Designing an antibody Fv against a squalene cyclase C-terminal domain-containing protein

The target is a squalene cyclase C-terminal domain-containing protein from Eubacteriales.

Target sequence: MFYHVALLQGVLNSATEKLLLDYYISRAEGIYYVYYKCLGKLPETFASKETSHYLAAVEALADYQQAREKLSFVANWLISNKNECGSWDLGTSVKDGVYFPLADSWRRKELRISDCTERISNLLQKIT

Starting Fv, with each chain numbered sequentially: VH: DVKLVESGGGLVKLGGSLKLSCAASGFNFDYYWMSWVRQTPEKRLELVAVIRADGSKTYYPDTVKGRFTISRDNAQNTLYLQMSSLKSEDTALYYCARENIFLGDALDYWGQGTTLTVSS VL: DVVMTQTPLSLPVSLGDQASISCRSSQSLLSEDGNYRLHWYLQKPGQSPKLLIYKASNRASGVPDRFSGSGSGTDFTLKISRVEAEDLGVYFCSQSAQSPRTFGGGTKLEIK

Here is the predicted structure of the unmutated complex.
Amino acid sequence: MFYHVALLQGVLNSATEKLLLDYYISRAEGIYYVYYKCLGKLPETFASKETSHYLAAVEALADYQQAREKLSFVANWLISNKNECGSWDLGTSVKDGVYFPLADSWRRKELRISDCTERISNLLQKIT
Amino acid sequence: DVKLVESGGGLVKLGGSLKLSCAASGFNFDYYWMSWVRQTPEKRLELVAVIRADGSKTYYPDTVKGRFTISRDNAQNTLYLQMSSLKSEDTALYYCARENIFLGDALDYWGQGTTLTVSS
Amino acid sequence: DVVMTQTPLSLPVSLGDQASISCRSSQSLLSEDGNYRLHWYLQKPGQSPKLLIYKASNRASGVPDRFSGSGSGTDFTLKISRVEAEDLGVYFCSQSAQSPRTFGGGTKLEIK
């Protein structure tokens, strides 16, 4: 499921791409092995492990040409959850469960915030 | 083109109230944190208030906390500043400004400003 | 609050001269994302402030390359390699690394 989402980027016509994005955003099961809830429903708590998994699922969709339109509700949410100092923090409860090589240790607050901020900034560049 | 236009300034007596407005156009207003910044007669710049893009939180320096309220109407692309319990030190030119997250939260666009004068 | 101190308060120049303006902060402006959140604004006479330099050294859109910013930690500098008449006005530094955002007192660039 996750690999199929990643492999179709740039291959689909506009109408089929819209249907694919609508399907993955609306499906109750989310994206298997990444996030097991509907992507159309934002996590209730931003600073949470759930948010990290949610963002991994959103990132799988972010390279599609119509992601800017379909994921605007995610962009608004991310922008609003920036702190006053220009950073994002997913919290101390977040463990490395994503596929990326993350910093060696998120136990150091500064490394966690730097990684979260880079990740979310990169996503925002794609979907705004 | 990005445009920010403040209005509602004027002359108000000590202890009075006034509400400022800022009309925004030329950009997706709900993608941006917005600020009010004032310039005193001595030409010093001071942050007055900040509001999140969705309006969910507001931030104030201690000098105005409890007296000023920033708000926004994203359907109308309008930012507001409700001021009360006005003091002589609140006399200033009030700017509406847009924060840009990709520029380190720099204030990348400012309006022309609207003047508040607080008289004794 | 982070105190921002600008020097000089007034900088008289001749057209074509190099100009240099200093901004010092009471705390490091290094943000957790590895950037220095120090910005420069120019307020020309009768106008509102306009963003000139962001994150210490990056020119805003449309800003000529005769403007350059540098610095780290608590010490930052704005340089103008060849002053032109359109550069006259008051320069403000500002920080966004710590809440609340604060501004320097300004440096007036003016003709001798």
């Amino acid at each position: 499921m996750f690999y199929h989402v990643a492999l179709l980027q740039g291959v689909l016509n506009s109408a089929t791409e819209k249907l694919l994005l609508d399907y993955y955003i609306s499906r109750a099961e989310g994206i298997y092995y990444v996030y097991y809830k509907c992507l159309g429903k934002l996590p209730e708590t931003f600073a949470s492990k759930e948010t990290s998994h949610y963002l991994a699922a959103v990132e799988a969709l972010a390279d599609y040409q119509q992601a800017r339109e379909k994921l605007s509700f995610v962009a608004n949410w991310l922008i609003s959850n920036k702190n006053e100092c220009g950073s994002w923090d997913l919290g101390t409860s977040v463990k490395d469960g994503v596929y990326f090589p993350l910093a060696d240790s998120w136990r150091r607050k500064e490394l966690r915030i730097s990684d979260c901020t880079e990740r979310i900034s990169n996503l925002l560049q794609k979907i705004t | 083109d990005v445009k920010l236009v403040e209005s509602g300034g004027g002359l108000v007596k000590l202890g009075g109230s006034l509400k400022l407005s800022c009309a925004a156009s030329g950009f997706n207003f709900d993608y941006y944190w917005m600020s009010w910044v004032r310039q005193t007669p001595e030409k010093r710049l001071e942050l007055v208030a900040v509001i999140r893009a969705d309006g969910s939180k507001t931030y104030y320096p201690d000098t105005v906390k409890g007296r000023f309220t920033i708000s926004r109407d994203n359907a109308q692309n309008t930012l507001y500043l409700q001021m009360s319990s006005l003091k002589s030190e609140d006399t200033a030119l009030y700017y509406c400004a847009r924060e840009n997250i990709f520029l380190g939260d720099a204030l990348d666009y400012w309006g022309q400003g609207t003047t508040l004068t607080v008289s004794s | 609050d982070v105190v921002m101190t600008q020097t000089p308060l007034s900088l008289p120049v001749s057209l074509g001269d190099q100009a240099s303006i200093s901004c010092r902060s009471s705390q490091s402006l290094l943000s957790e994302d590895g950037n220095y959140r120090l910005h420069w604004y120019l307020q020309k006479p009768g106008q509102s402030p306009k963003l000139l330099i962001y994150k210490a050294s990056n020119r805003a859109s449309g800003v000529p390359d005769r403007f350059s910013g540098s610095g780290s930690g608590t010490d930052f500098t704005l340089k103008i390699s060849r002053v032109e008449a359109e550069d006259l006005g008051v320069y403000f530094c500002s920080q966004s690394a710590q809440s609340p955002r604060t501004f320097g007192g300004g440096t007036k660039l003016e003709i001798k």

All structures and effects described here come from computational predictions of the binding interface, not from measurements.

1. What happens with heavy-chain D54→H and light-chain S99→H, which replace hydrogen-bond partners of the target's S80 and E84, respectively? The mutant is predicted to bind far worse than the starting design, which remains the working design. No reliable complex emerges. Histidine rings may be too bulky for these close polar contacts, though either swap could be responsible.

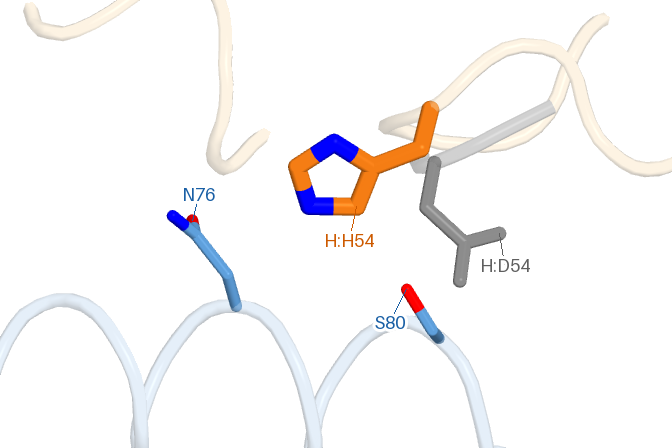
Heavy-chain D54→H near target N76 and S80, with the old side chain gray, the new one orange and target residues blue. Each close-up shows one of several predicted models, with close polar atoms joined by dashes; the text follows the consensus of the predictions, so the two can differ.

2. How do heavy-chain R52→K and light-chain R37→K fare, given that the first arginine hydrogen-bonds to the target backbone at S80 and the second at C85 and G86? The pair is expected to enhance affinity and joins the working design. The lysines keep the bonds to S80 and C85, while the G86 contact goes. A slimmer positive group may suit these backbone carbonyls, but the contacts do not clearly explain the gain.

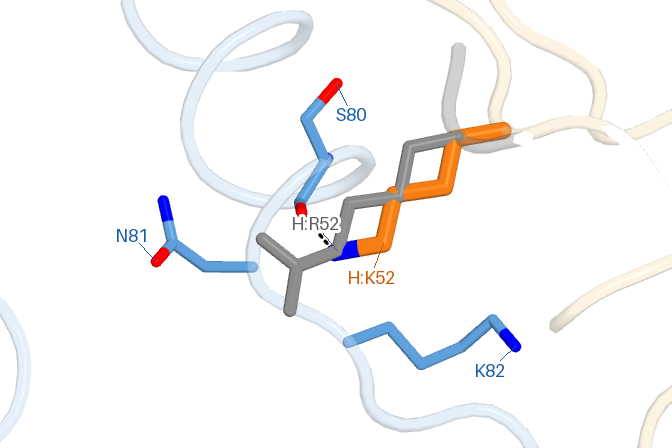
Heavy-chain R52→K beside target S80, N81 and K82.

3. What about heavy-chain K52→S, at the bond to the target's S80 backbone, with light-chain S31→T, which lightly brushes target C85 and S87? The predicted effect is strongly negative, and the binding mode becomes uncertain. Serine is probably too short to reach the backbone as arginine and lysine do, although the threonine may also contribute.

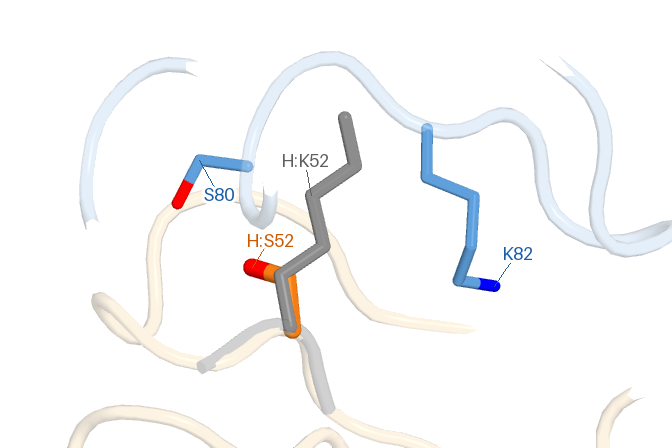
Heavy-chain K52→S laid onto the earlier pose, with target S80 and K82.

4. Heavy-chain D54 hydrogen-bonds to target S80, and heavy-chain Y59 rests against target E84, so what follows from D54→T and Y59→L? These swaps are computed to be highly unfavorable, leaving no dependable placement for the Fv. Threonine may be a poor substitute for the carboxylate that accepts a hydrogen bond, and leucine lacks tyrosine's flat face.

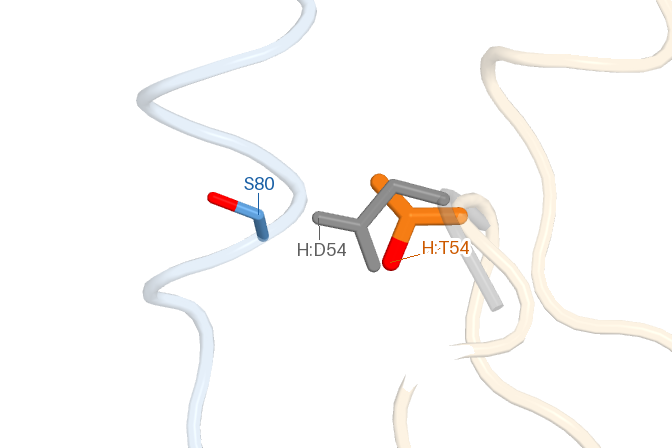
Heavy-chain D54→T next to target S80.

5. What is the effect of heavy-chain F102→Y, where the ring lies against target S121, L124 and Q125, together with light-chain Q98→F, which grazes target C85? The mutant is predicted to impair binding severely, and its pose is unresolved. A polar group may fit badly beside L124, or the new light-chain ring may crowd the target's loop.

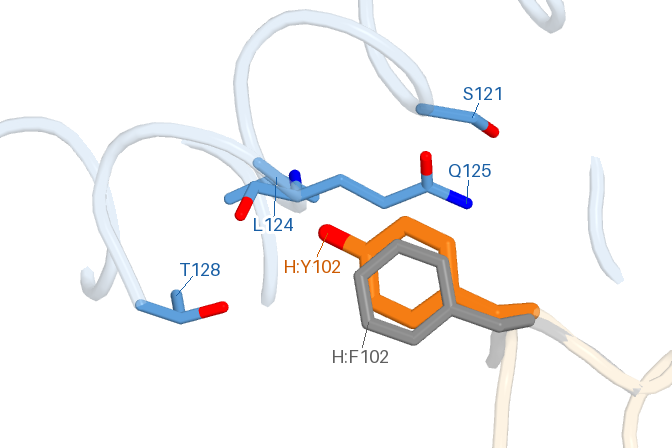
Heavy-chain F102→Y laid onto the earlier pose, with target S121, L124, Q125 and T128.

6. How does the heavy chain respond to D30→K, Y32→H and W33→H? D30 skims target N76, Y32 has no lasting contact, and W33 hydrogen-bonds to the target's I79 backbone while covering K82, N83 and E84. The trio is expected to reduce affinity sharply, with no trustworthy complex. Losing tryptophan's broad ring is a plausible cause, but the swaps cannot be separated.

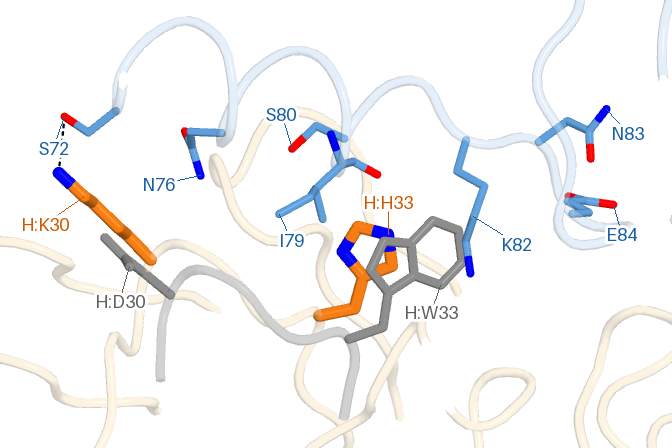
Heavy-chain W33→H and D30→K near target N76, I79, K82, N83 and E84.

7. What comes of heavy-chain Y31→I and Y59→W, when Y31 nestles among target A75, N76, I79 and T128, and Y59 meets E84? Predicted binding is much worse, and the Fv finds no well-defined position. Isoleucine may not span the surface that tyrosine covers, while tryptophan may be oversized beside E84.

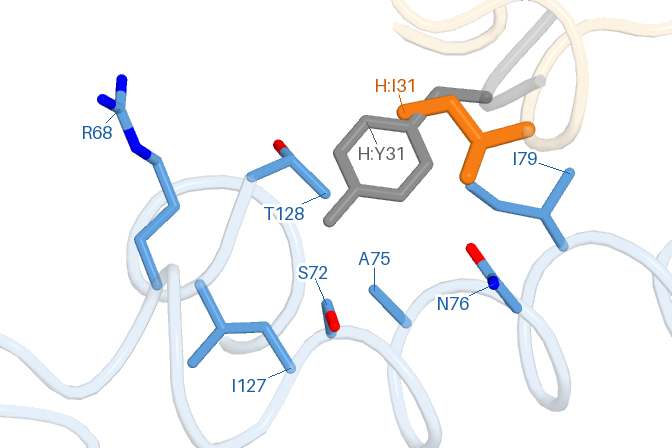
Heavy-chain Y31→I among target A75, N76, I79 and T128.

8. What do light-chain E32→L and D33→Q do? E32 forms a salt bridge with target K109 and touches I113, while D33 contacts T117 and bonds through its backbone to S114. The predicted effect is large and negative. Leucine meets target E110 and I113, both new residues hydrogen-bond to S114, and further contacts appear elsewhere, but the salt bridge is gone. The lost negative charges may matter more than the added contacts.

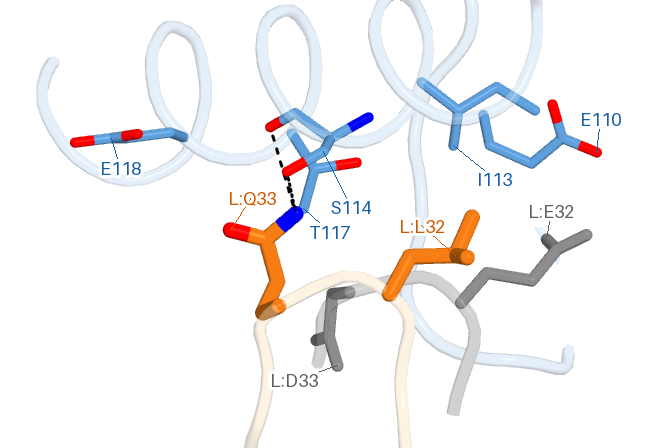
Light-chain E32→L and D33→Q, with the old binder laid onto the new pose, near target E110, I113, S114 and T117.

9. Heavy-chain D30 only skims target N76, and light-chain R101 has no persistent target contact, so how do D30→I and R101→K compare? Predicted binding is essentially unchanged, and the swaps are not kept. Heavy-chain I30 makes a backbone hydrogen bond to N76, while heavy-chain Y31 trades N76 for S72 and W33 loses N83. Small gains and losses seem to cancel.

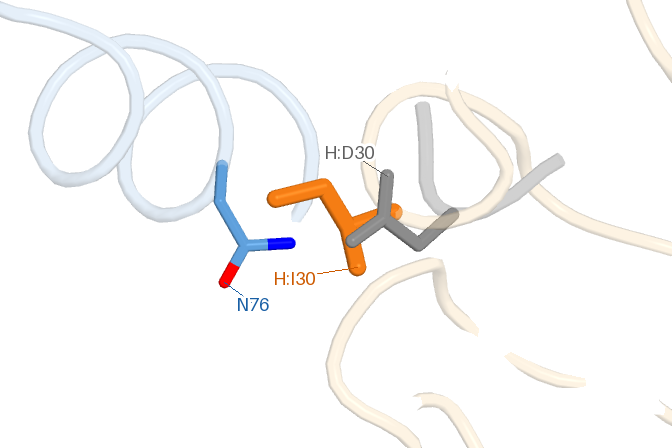
Heavy-chain D30→I beside target N76.

10. What if heavy-chain D54→N alters the hydrogen-bond partner of target S80, and heavy-chain Y59→E replaces the ring against target E84? The combination is computed to be very unfavorable and yields no credible binding mode. The new glutamate probably repels E84. Asparagine keeps aspartate's shape without its charge, and its share of the loss is unknown.

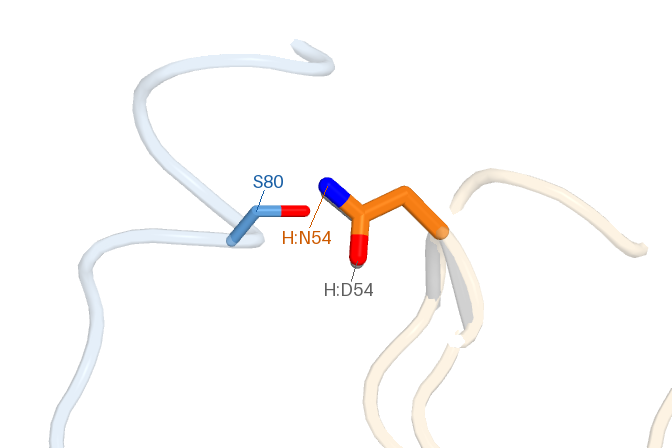
Heavy-chain D54→N laid onto the earlier pose, with target S80.

11. How do heavy-chain Y59→F and I101→P fare with light-chain D33→G, where the old residues touch target E84, K82, and S114 and T117, respectively? Together they are predicted to impair binding greatly, and the complex cannot be placed reliably. Proline could distort the heavy chain's third binding loop, and glycine removes an acidic side chain from the light chain's first.

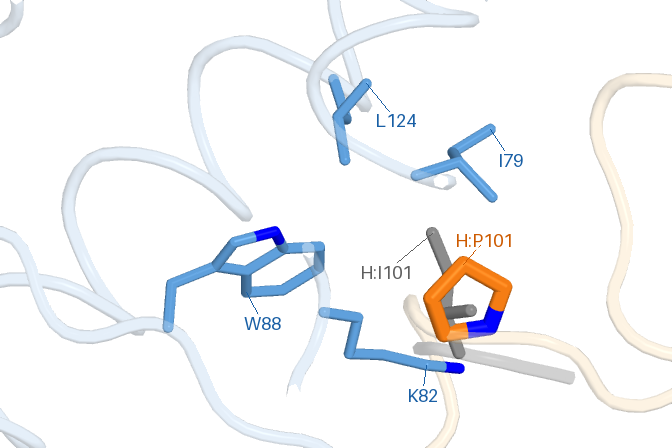
Heavy-chain I101→P near target I79, K82, W88 and L124.

12. What happens when heavy-chain Y31→F and Y59→F remove the hydroxyls from rings that contact target A75, N76, I79 and T128, and target E84, respectively? The mutant is predicted to bind worse. Both rings keep their partners, F31 adds target S72, and light-chain S99 gains a hydrogen bond to E84, so the contacts do not explain the drop. A hydroxyl may suit the polar surroundings at one or both sites.

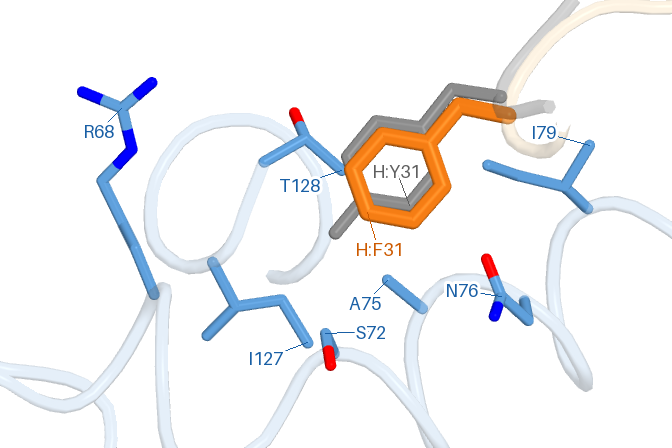
Heavy-chain Y31→F among target S72, A75, N76, I79 and T128.

13. What results from heavy-chain D30→N, at the fringe of target N76, plus light-chain D33→L, which contacts target S114 and T117? A steep fall in affinity is expected, and the pose is left in doubt. Light-chain D33 is the likelier source, since it is more involved in the interface and its other replacements also accompany predicted losses.

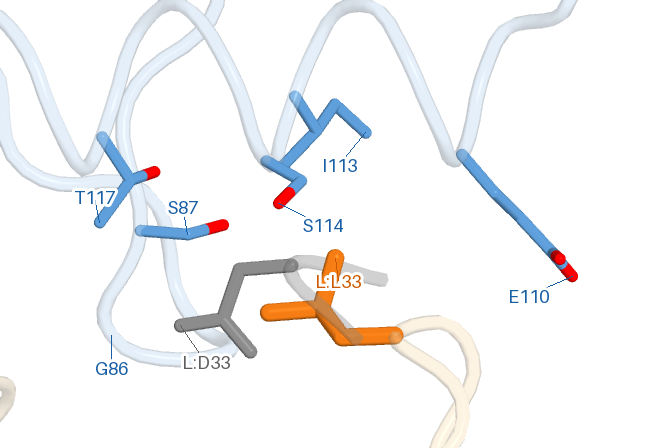
Light-chain D33→L near target S87, I113, S114 and T117.

14. Heavy-chain D30 lightly meets target N76, and light-chain Y36 makes no sustained contact, so what do D30→L and Y36→I bring? The pair is predicted to improve binding and enters the working design. Neither new residue engages the target more, but light-chain D33 now touches and hydrogen-bonds to target S87. The benefit may be indirect, perhaps through a shift in the light-chain loop that carries both D33 and I36.

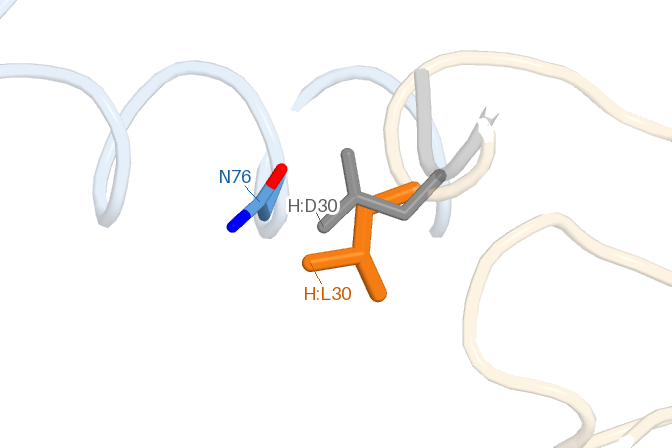
Heavy-chain D30→L beside target N76.

15. What is the outcome of light-chain D33→I and A97→P, with D33 bonding to target S87 and S114 and touching T117, and A97 grazing C85? The predicted effect is negative. Isoleucine lies against target I113, S114 and T117 without those hydrogen bonds, and proline still only grazes C85. Heavy-chain W33 also loses N83 and E84, though other contacts form. Nonpolar contact seems a poor exchange for aspartate's polar interactions.

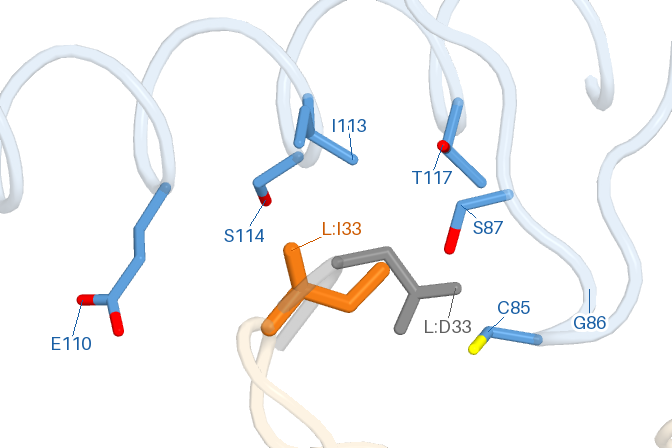
Light-chain D33→I near target S87, I113, S114 and T117.

16. How does heavy-chain F102→R, against target L124 and Q125, combine with light-chain E32→L, at the salt bridge to target K109? This mutant is computed to be strongly unfavorable, with no convincing complex. Arginine puts a charge beside a hydrophobic leucine, and E32→L again removes K109's partner. Either could account for the loss.

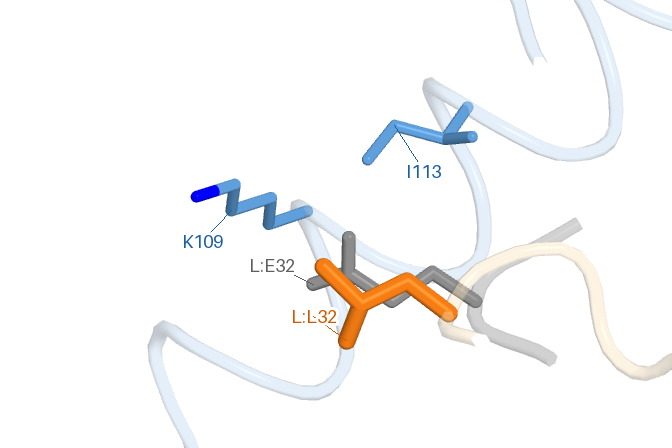
Light-chain E32→L near target K109 and I113.

17. What about heavy-chain T58→A and D105→T with light-chain S96→A? T58 has no regular target contact, D105 forms a salt bridge with target K82 and bonds to the G86 backbone, and S96 brushes target C85. The swaps are expected to enhance affinity and are kept. T105 only skims the target's loop, the alanines add no contacts, and heavy-chain E99 takes over the salt bridge. Glutamate may be the better-placed partner for K82, though no single swap can be credited.

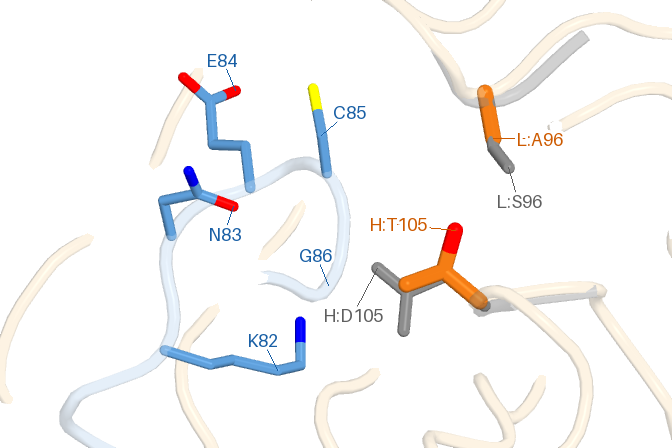
Heavy-chain D105→T and light-chain S96→A beside target K82, N83, E84, C85 and G86.

Mutant 17 is the best design overall and is predicted to bind far better than the start, with a confidently modelled interface. It carries heavy-chain D30→L, R52→K, T58→A and D105→T, and light-chain Y36→I, R37→K and S96→A.

Final sequence: VH: DVKLVESGGGLVKLGGSLKLSCAASGFNFLYYWMSWVRQTPEKRLELVAVIKADGSKAYYPDTVKGRFTISRDNAQNTLYLQMSSLKSEDTALYYCARENIFLGTALDYWGQGTTLTVSS VL: DVVMTQTPLSLPVSLGDQASISCRSSQSLLSEDGNIKLHWYLQKPGQSPKLLIYKASNRASGVPDRFSGSGSGTDFTLKISRVEAEDLGVYFCSQAAQSPRTFGGGTKLEIK

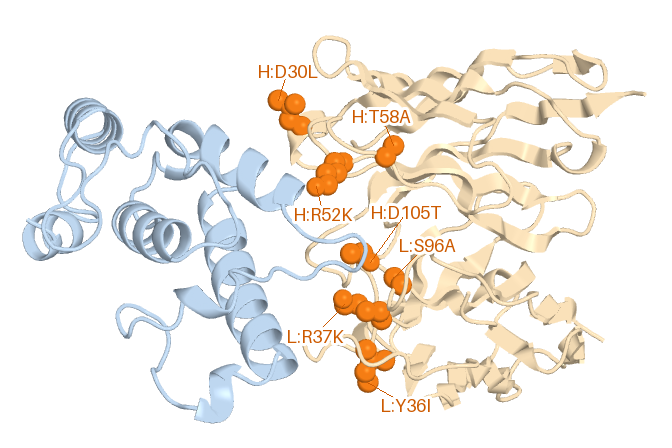
The final complex, with the target pale blue, the binder pale orange and side chains that differ from the start as orange spheres.

The predictions favor a binder that grips the target's K82–S87 loop and the neighboring helices, although every swap was tested alongside others. They favor aromatic heavy-chain side chains: Y31 against target A75, N76, I79 and T128, W33 across I79 and K82–E84, Y59 at E84, and F102 on L124 and Q125. Heavy-chain I101 adds nonpolar contact with I79 and K82.

For polar contacts, they favor lysines at heavy-chain 52 and light-chain 37 to reach the target backbone at S80 and C85, and the small light-chain S99 beside E84. Acidic residues serve the rest: heavy-chain D54 for target S80, heavy-chain E99 for K82, light-chain E32 for K109, and light-chain D33 for S87.

The predictions argue against replacing those aromatic rings, shortening heavy-chain K52, placing an acid opposite target E84, or giving up heavy-chain D54 or light-chain E32 and D33. The modelled gains come instead from conservative swaps, changes at the margins and a new partner for K82.